# Fitting a helical minibinder to a pentapeptide repeat surface

This site poses a problem of mixed chemistry. Its strands and loops set acidic and basic side chains beside glycines, a proline and a tryptophan, so a binder must cover nonpolar patches while accommodating the charges around them.

The target is a protein from Micrococcaceae with eight pentapeptide repeat copies, possibly one domain of a longer chain: MVMGAPRTVAAPKTGGWSLPPVLREGTASDLAERGLQERVRFCGLDLSGLDLSGSTFEECELQRLGISEANLQAAHWLRTEAGNLQIPALNAHRIGMRQVRLDACRFGGADLAEAQLDNVVISGSKFTWLSLQRARLRDVLLRDCVIEELDLSQCRIERLAFENVKVGTMHCAGAKMRHVDLRGAQLQSLSGLESLRGTVVNPAQLQSLAELFAVHFGITVRD

The starting design is a 65-residue minibinder: GEEAERIANDFRAPLRLRMNHFDPDHRDEFIESLRRMARAYAEDQGASVDDMLAVAGEFIAIVRQ

Backbone model:
């Protein structure tokens, strides 16, 4: 009998950076589309109606901001922290994030389709709908989050983990995943079963998915 | 009331964003997604589920034609 060795799942390589100790206090007038912000803290502002597409935030802190509709299409975030954001609609199509932490944020809907995420931690946050469709993820950790609908379809993912995350529905059709650790995610529903190659689940999760596997392979289950 | 109308208007924004991902080949699943969004948004905002479902219904009507 030849036993296949389990593949080792590598954890996301996150962290390894910090903001500078001193940041300039920013105001709404500093912000513009395609703008460049370096070493700035934006705190306690209402930025509703601003077009921030193509903007760059490097070594910035975004704290306690209200933005009813946020346009961050094709923006770039580098070594940037955000916390306590409340954004009903976030349009972040093609956003680039490298060395980013989001904490305690609330999104009614966040569209990060075609994003590139590298070394990103999202913690303590809620999403009614999060799309990462066709995104490229490298070294991403979701921790203490609630996500009603998560779209990972057609993603390319290397090292993604979940720690204490509730997901209502996860879509994975067409995704290519390597070192994706699902053990910390509580999934209520999953589509795109054929794309689970490269993921790790625990035995309880396997049991909750058994009927879906059976249907996928044409197996009838009866008492 | 005025607060309920403001919350409903706020919820239309994520629904508009979601519509950019409508696939007619999966219409029924999309409709259920909008309903799930409404329930989750209502719970998160402490708003009426019926009110948020009514807002989602505006968008459901669009995708059913």
């Amino acid at each position: 009998m030849v036993m296949g060795a389990p593949r080792t799942v590598a954890a996301p390589k996150t962290g390894g950076w910090s903001l500078p100790p001193v940041l300039r206090e920013g105001t709404a007038s500093d912000l513009a589309e395609r703008g460049l912000q370096e070493r700035v803290r934006f705190c306690g502002l209402d930025l509703s109606g601003l077009d921030l597409s193509g903007s760059t935030f490097e070594e910035c802190e975004l704290q306690r901001l209200g933005i009813s509709e946020a346009n961050l299409q094709a923006a770039h975030w580098l070594r940037t922290e955000a916390g306590n954001l409340q954004i009903p609609a976030l349009n972040a199509h093609r956003i680039g994030m490298r060395q980013v932490r989001l904490d305690a944020c609330r999104f009614g809907g966040a569209d990060l389709a075609e994003a590139q995420l590298d070394n990103v931690v999202i913690s303590g946050s809620k999403f009614t709908w999060l799309s990462l469709q066709r995104a490229r993820l490298r070294d991403v950790l979701l921790r203490d989050c609630v996500i009603e609908e998560l779209d990972l379809s057609q993603c390319r993912i290397e090292r993604l983990a979940f720690e204490n995350v509730k997901v209502g529905t996860m879509h994975c059709a067409g995704a290519k995943m390597r070192h994706v650790d699902l053990r910390g995610a509580q999934l209520q529903s999953l589509s795109g079963l054929e794309s689970l190659r490269g993921t790790v689940v625990n035995p309880a999760q396997l049991q909750s998915l058994a009927e879906l596997f059976a249907v996928h392979f044409g197996i009838t289950v009866r008492d | 009331g005025e607060e309920a109308e403001r919350i409903a208007n706020d919820f239309r924004a994520p629904l508009r964003l979601r519509m950019n991902h409508f696939d007619p080949d999966h219409r029924d699943e999309f409709i259920e997604s909008l309903r799930r969004m409404a329930r989750a948004y209502a719970e998160d905002q402490g708003a009426s589920v019926d009110d948020m479902l009514a807002v989602a219904g505006e968008f459901i009507a669009i995708v059913r034609q």

All structures and binding outcomes here are computed, and however reasonable they look, none has been measured. Each trial makes one mutation in the binder and is compared with the parent sequence, meaning the best design up to that point.

## Where the two helices meet the target

Q: Would the A40V variant outcompete the parent sequence for the target?

A: No, it is predicted to lose. A40, on binder helix 2, rests against target E148. Valine keeps that contact and adds target T128, but binder M37 loses target W129 and binder Y41 loses target G108. Valine branches close to the backbone, which may shift the neighbouring side chains. Alanine stays.

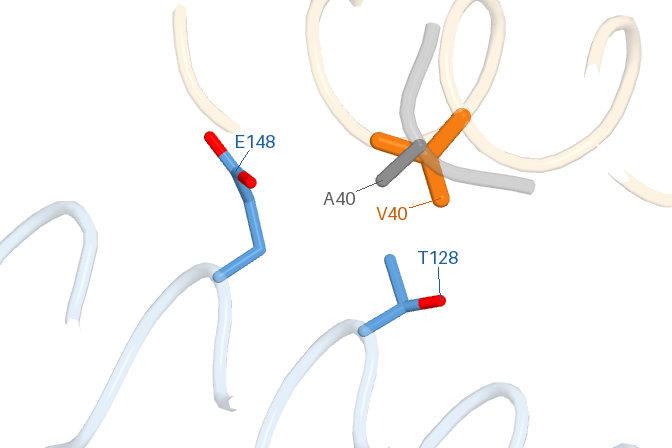
A40V beside target T128 and E148, with the old side chain gray, the new one orange and target residues blue. Dashes in these pictures mark polar contacts in a single prediction; the text follows the consensus of the predictions, so the two can differ.

Q: Would you expect A13L to help this binder engage the target?

A: Yes, the prediction is that it helps. On helix 1, alanine touches only target E69, whereas leucine also reaches the loop residues S68 and P88, probably covering surface that a methyl group leaves open. Elsewhere, binder R36 gains a hydrogen bond to target T169, and binder R18 loses its salt bridge to target E149. A13L joins the parent sequence.

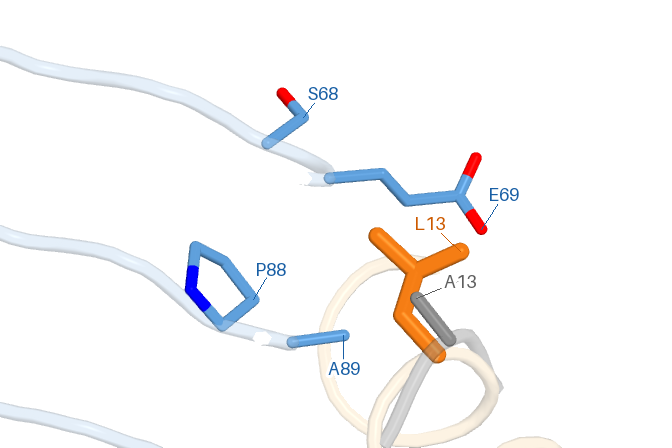
A13L with target S68, E69, P88 and A89.

Q: Does R36H improve binding, or is it a liability?

A: It is a predicted liability. From helix 2, arginine lies against target E148, forms a salt bridge with E149 and hydrogen bonds to T169. Histidine, shorter and mostly uncharged, keeps only the E148 contact. Binder R18 regains its bridge to target E149, apparently without making up the loss. Arginine stays.

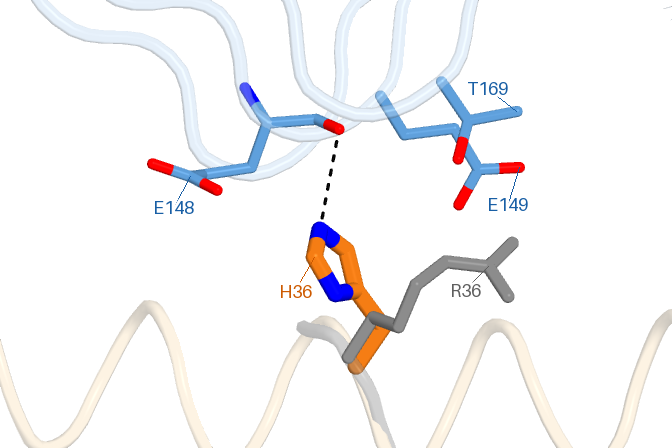
R36H with target E148, E149 and T169.

## Helix 1 across the strands and loops

Q: In what direction, if any, would L17F move binding to the target?

A: Downward, according to the model. Leucine nestles among target A89, L90, N91, D111 and W129. Phenylalanine gives up D111 and W129 and touches E69 instead, while binder H21 stops packing against target D111. The rigid ring seems unable to sit where leucine does, and L17 is kept.

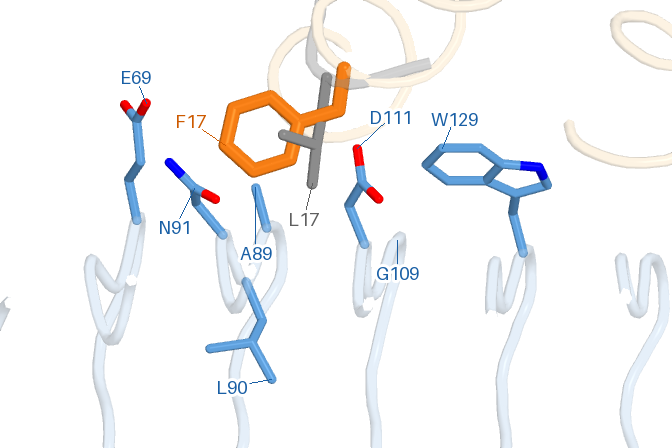
L17F among target E69, A89, L90, N91, D111 and W129.

Q: Does the R18F variant gain or lose affinity for the target?

A: Neither; predicted affinity is about the same. Arginine and phenylalanine both lie against target W129, so either a long chain or a ring appears to serve. Binder P14 gains a backbone hydrogen bond to that tryptophan, while binder H21, R36 and Y41 lose some packing. The parent sequence keeps R18.

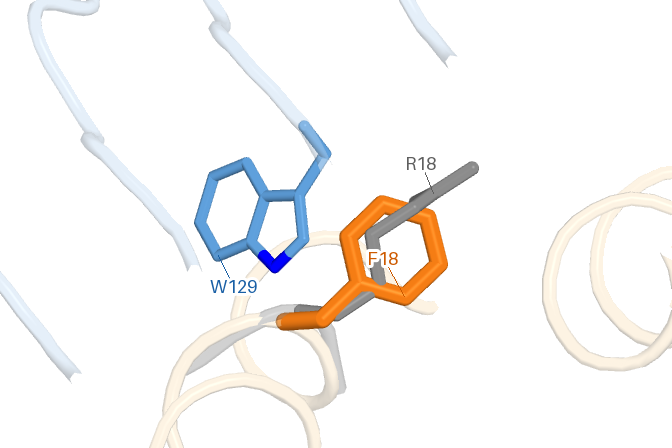
R18F beside target W129.

Q: Would the L13I variant outcompete the parent sequence?

A: No, it is predicted to lose by a wide margin. Isoleucine retains target E69 but loses S68 and P88. The two side chains are isomers, so shape is the likely cause: isoleucine branches nearer the backbone and may be unable to extend toward the loops. Leucine stays.

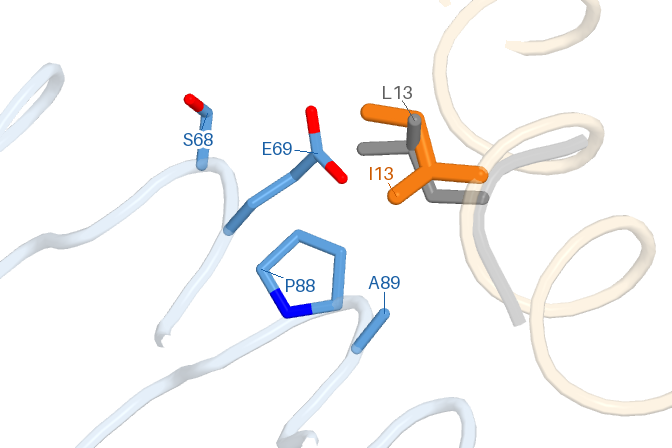
L13I with target S68, E69, P88 and A89.

Q: Would you expect L17M to help the binder engage the target?

A: No, modelled engagement seems unaffected. Methionine preserves leucine's contacts, including target D111 and W129, and adds G109 and A110. Its flexible chain apparently fits the same space, though binder L13 loses target P88 and binder H21 loses its packing on target D111. L17 remains.

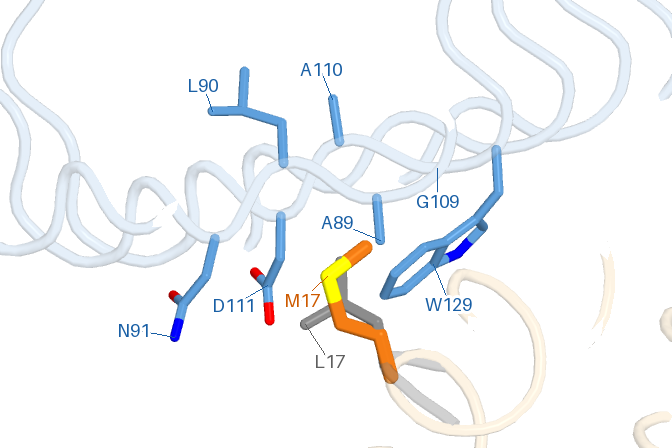
L17M among target A89, L90, N91, G109, A110, D111 and W129.

## Helix 2 and the charged patches

Q: Does D44W improve binding, or is it a liability?

A: Neither; it is predicted to be neutral. Aspartate forms salt bridges with target R106 and K126. Tryptophan trades them for packing against K126, F127 and T128, and binder Y41 also reaches target T128. The new packing may offset the lost charge pairing. D44 is retained.

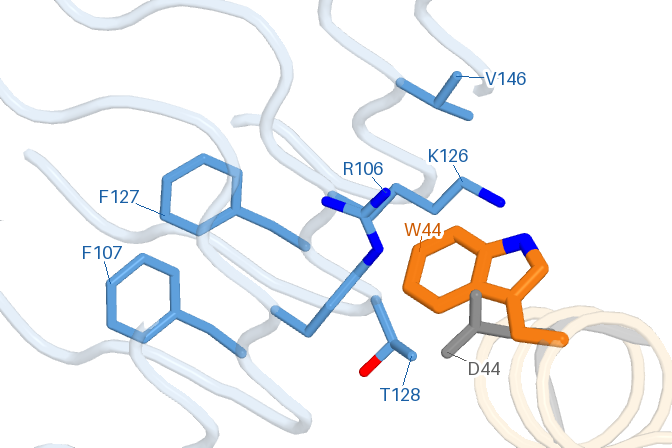
D44W with target R106, K126, F127 and T128.

Q: In what direction, if any, would D44N move binding?

A: Predicted binding stays put. Asparagine loses the salt bridges and simply touches target K126. Other contacts rearrange: binder R18 and R36 gain bridges to target E149 and E148, respectively, while binder S33 and R36 lose hydrogen bonds. The charge at position 44 looks dispensable, perhaps because water competes for surface ion pairs. The parent sequence is unchanged.

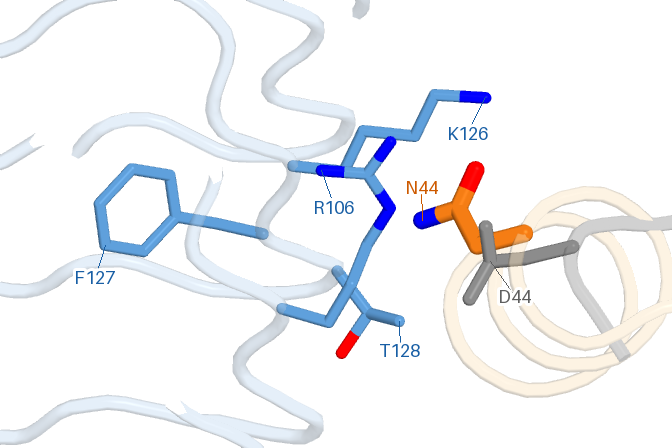
D44N with target R106, K126, F127 and T128.

Q: Does the S33Y variant gain or lose affinity?

A: It suffers a large loss of predicted affinity. Serine hydrogen bonds to target E149. Tyrosine instead packs against E149 and H171 and hydrogen bonds to H171, while binder L17 loses target L90 and binder M37 loses target T128. The contacts do not readily explain so large a drop, though the bulky ring may unseat the helices. Serine stays.

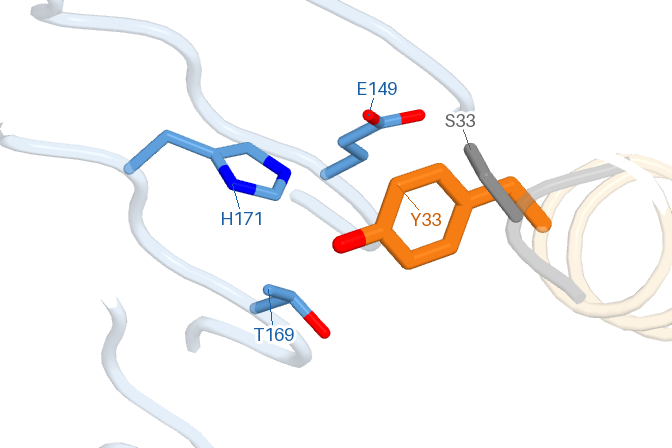
S33Y with target E149, T169 and H171.

## Helix 1 from E69 to W129

Q: Would the L13E variant outcompete the parent sequence?

A: No, it is expected to lose. Glutamate abandons target S68 and P88 and brings its negative charge close to target E69. Repulsion and reduced nonpolar coverage probably both contribute. L13 is kept.

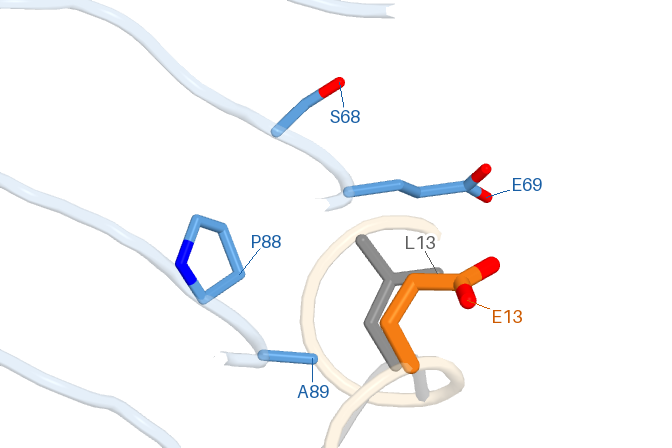
L13E with target S68, E69, P88 and A89.

Q: Would you expect P14F to help the binder engage the target?

A: Yes, in the model it helps. Proline touches target P88 and G108. Phenylalanine leaves P88 and spreads across G108, G109, T128 and W129. Glycines have no side chain, so they plausibly make room for a ring beside the tryptophan, and removing proline may also relax helix 1. Binder D10 gains a hydrogen bond to target S68. Binder L13 loses target P88, and binder R36 loses target E148 and T169, so those contacts appear nonessential. P14F joins A13L in the parent sequence.

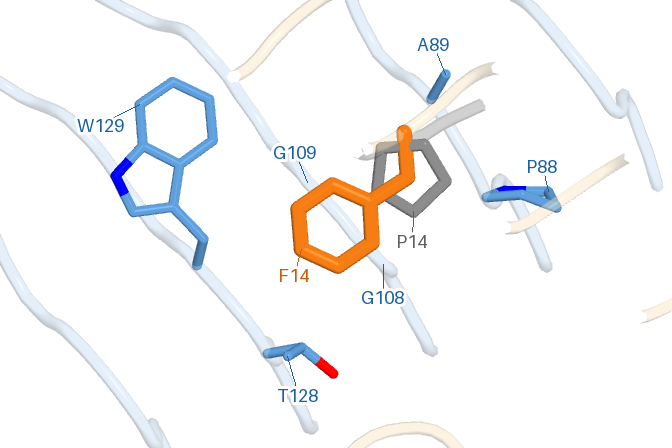
P14F with target P88, G108, G109, T128 and W129.

Q: Does L17W improve binding, or is it a liability?

A: The prediction makes it a liability. Tryptophan gains a hydrogen bond to target E69 and still touches N91, but loses A89, L90, D111 and W129. Like phenylalanine, it seems to be turned away from the space that leucine fills. Leucine stays.

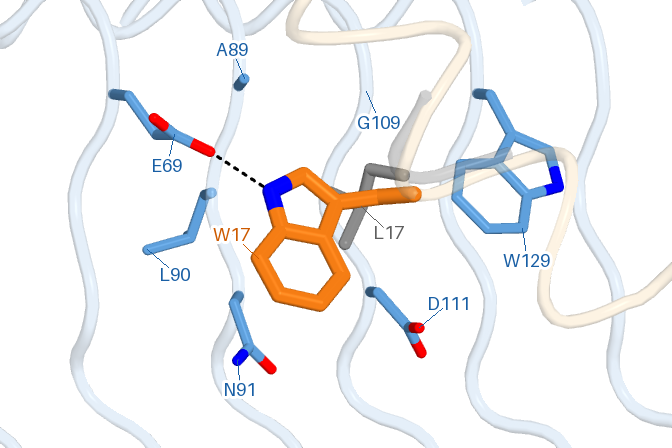
L17W among target E69, A89, L90, N91, D111 and W129.

## Helix 2 beside K126

Q: In what direction, if any, would D44E move binding?

A: In no clear direction, by the prediction. Glutamate preserves the salt bridges to target R106 and K126 but drops the packing that aspartate now makes against K126. These flexible partners can presumably adjust to the longer acid. D44 remains.

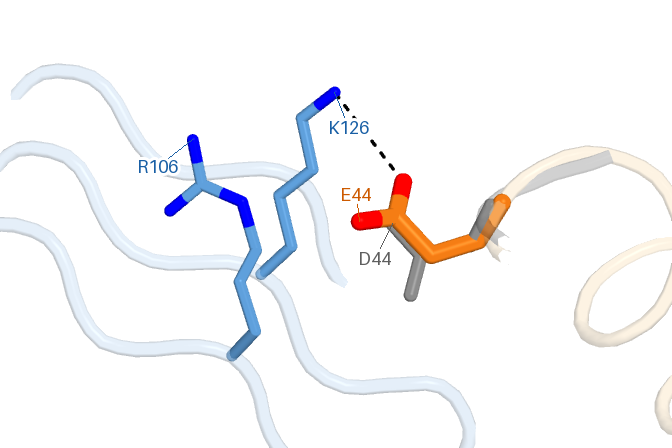
D44E with target R106 and K126.

Q: Does the A40F variant gain or lose affinity?

A: Neither; computed affinity is essentially unchanged. Phenylalanine keeps target E148 and adds K126, T128 and V146, yet the wider contact brings no benefit. Size alone is therefore unlikely to explain valine's earlier loss, although the parent sequence has since changed. Alanine stays.

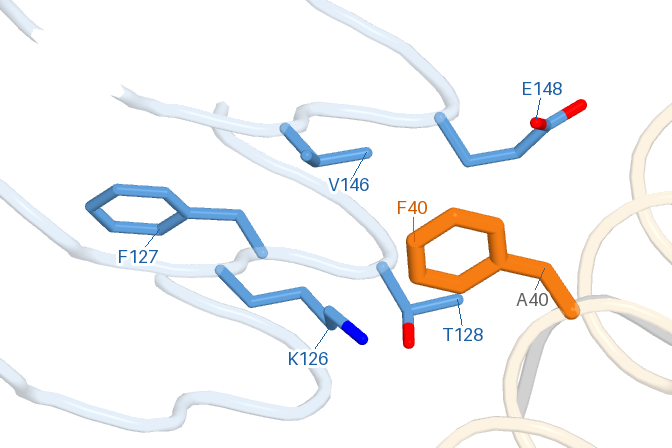
A40F with target K126, T128, V146 and E148.

## What this target wants from a binder

The best design is A13L/P14F, which has a confidently modelled interface and is predicted to bind far better than the start: GEEAERIANDFRLFLRLRMNHFDPDHRDEFIESLRRMARAYAEDQGASVDDMLAVAGEFIAIVRQ

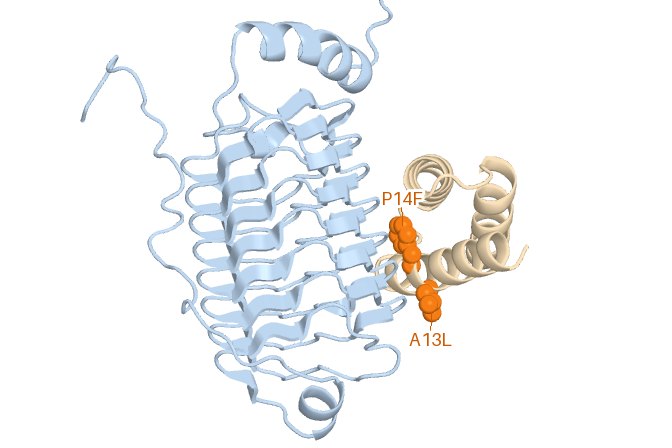
The final complex, with the target pale blue, the binder pale orange and the side chains that differ from the start as orange spheres.

The predictions favor a nonpolar face on binder helix 1, shaped to each spot. Position 13 prefers leucine beside target S68 and E69, and position 14 prefers phenylalanine to proline over target G108, G109, T128 and W129. Position 17 wants leucine or methionine, spanning target A89 to D111 and W129. Binder R18 and H21 also lie against that tryptophan, and position 18 tolerates an aromatic ring.

On helix 2, the predictions favor arginine at position 36, paired with target E149, and a small serine at 33. Binder M37 and Y41 add packing around target T128, though neither is mutated here. Position 40 accepts alanine or phenylalanine, and position 44 accepts acidic, amide or aromatic side chains.

The predictions disfavor isoleucine or glutamate at 13, aromatic rings at 17, tyrosine at 33, histidine at 36 and valine at 40. Extra contacts alone do not ensure better modelled binding, since each side chain has to fit without displacing its neighbours.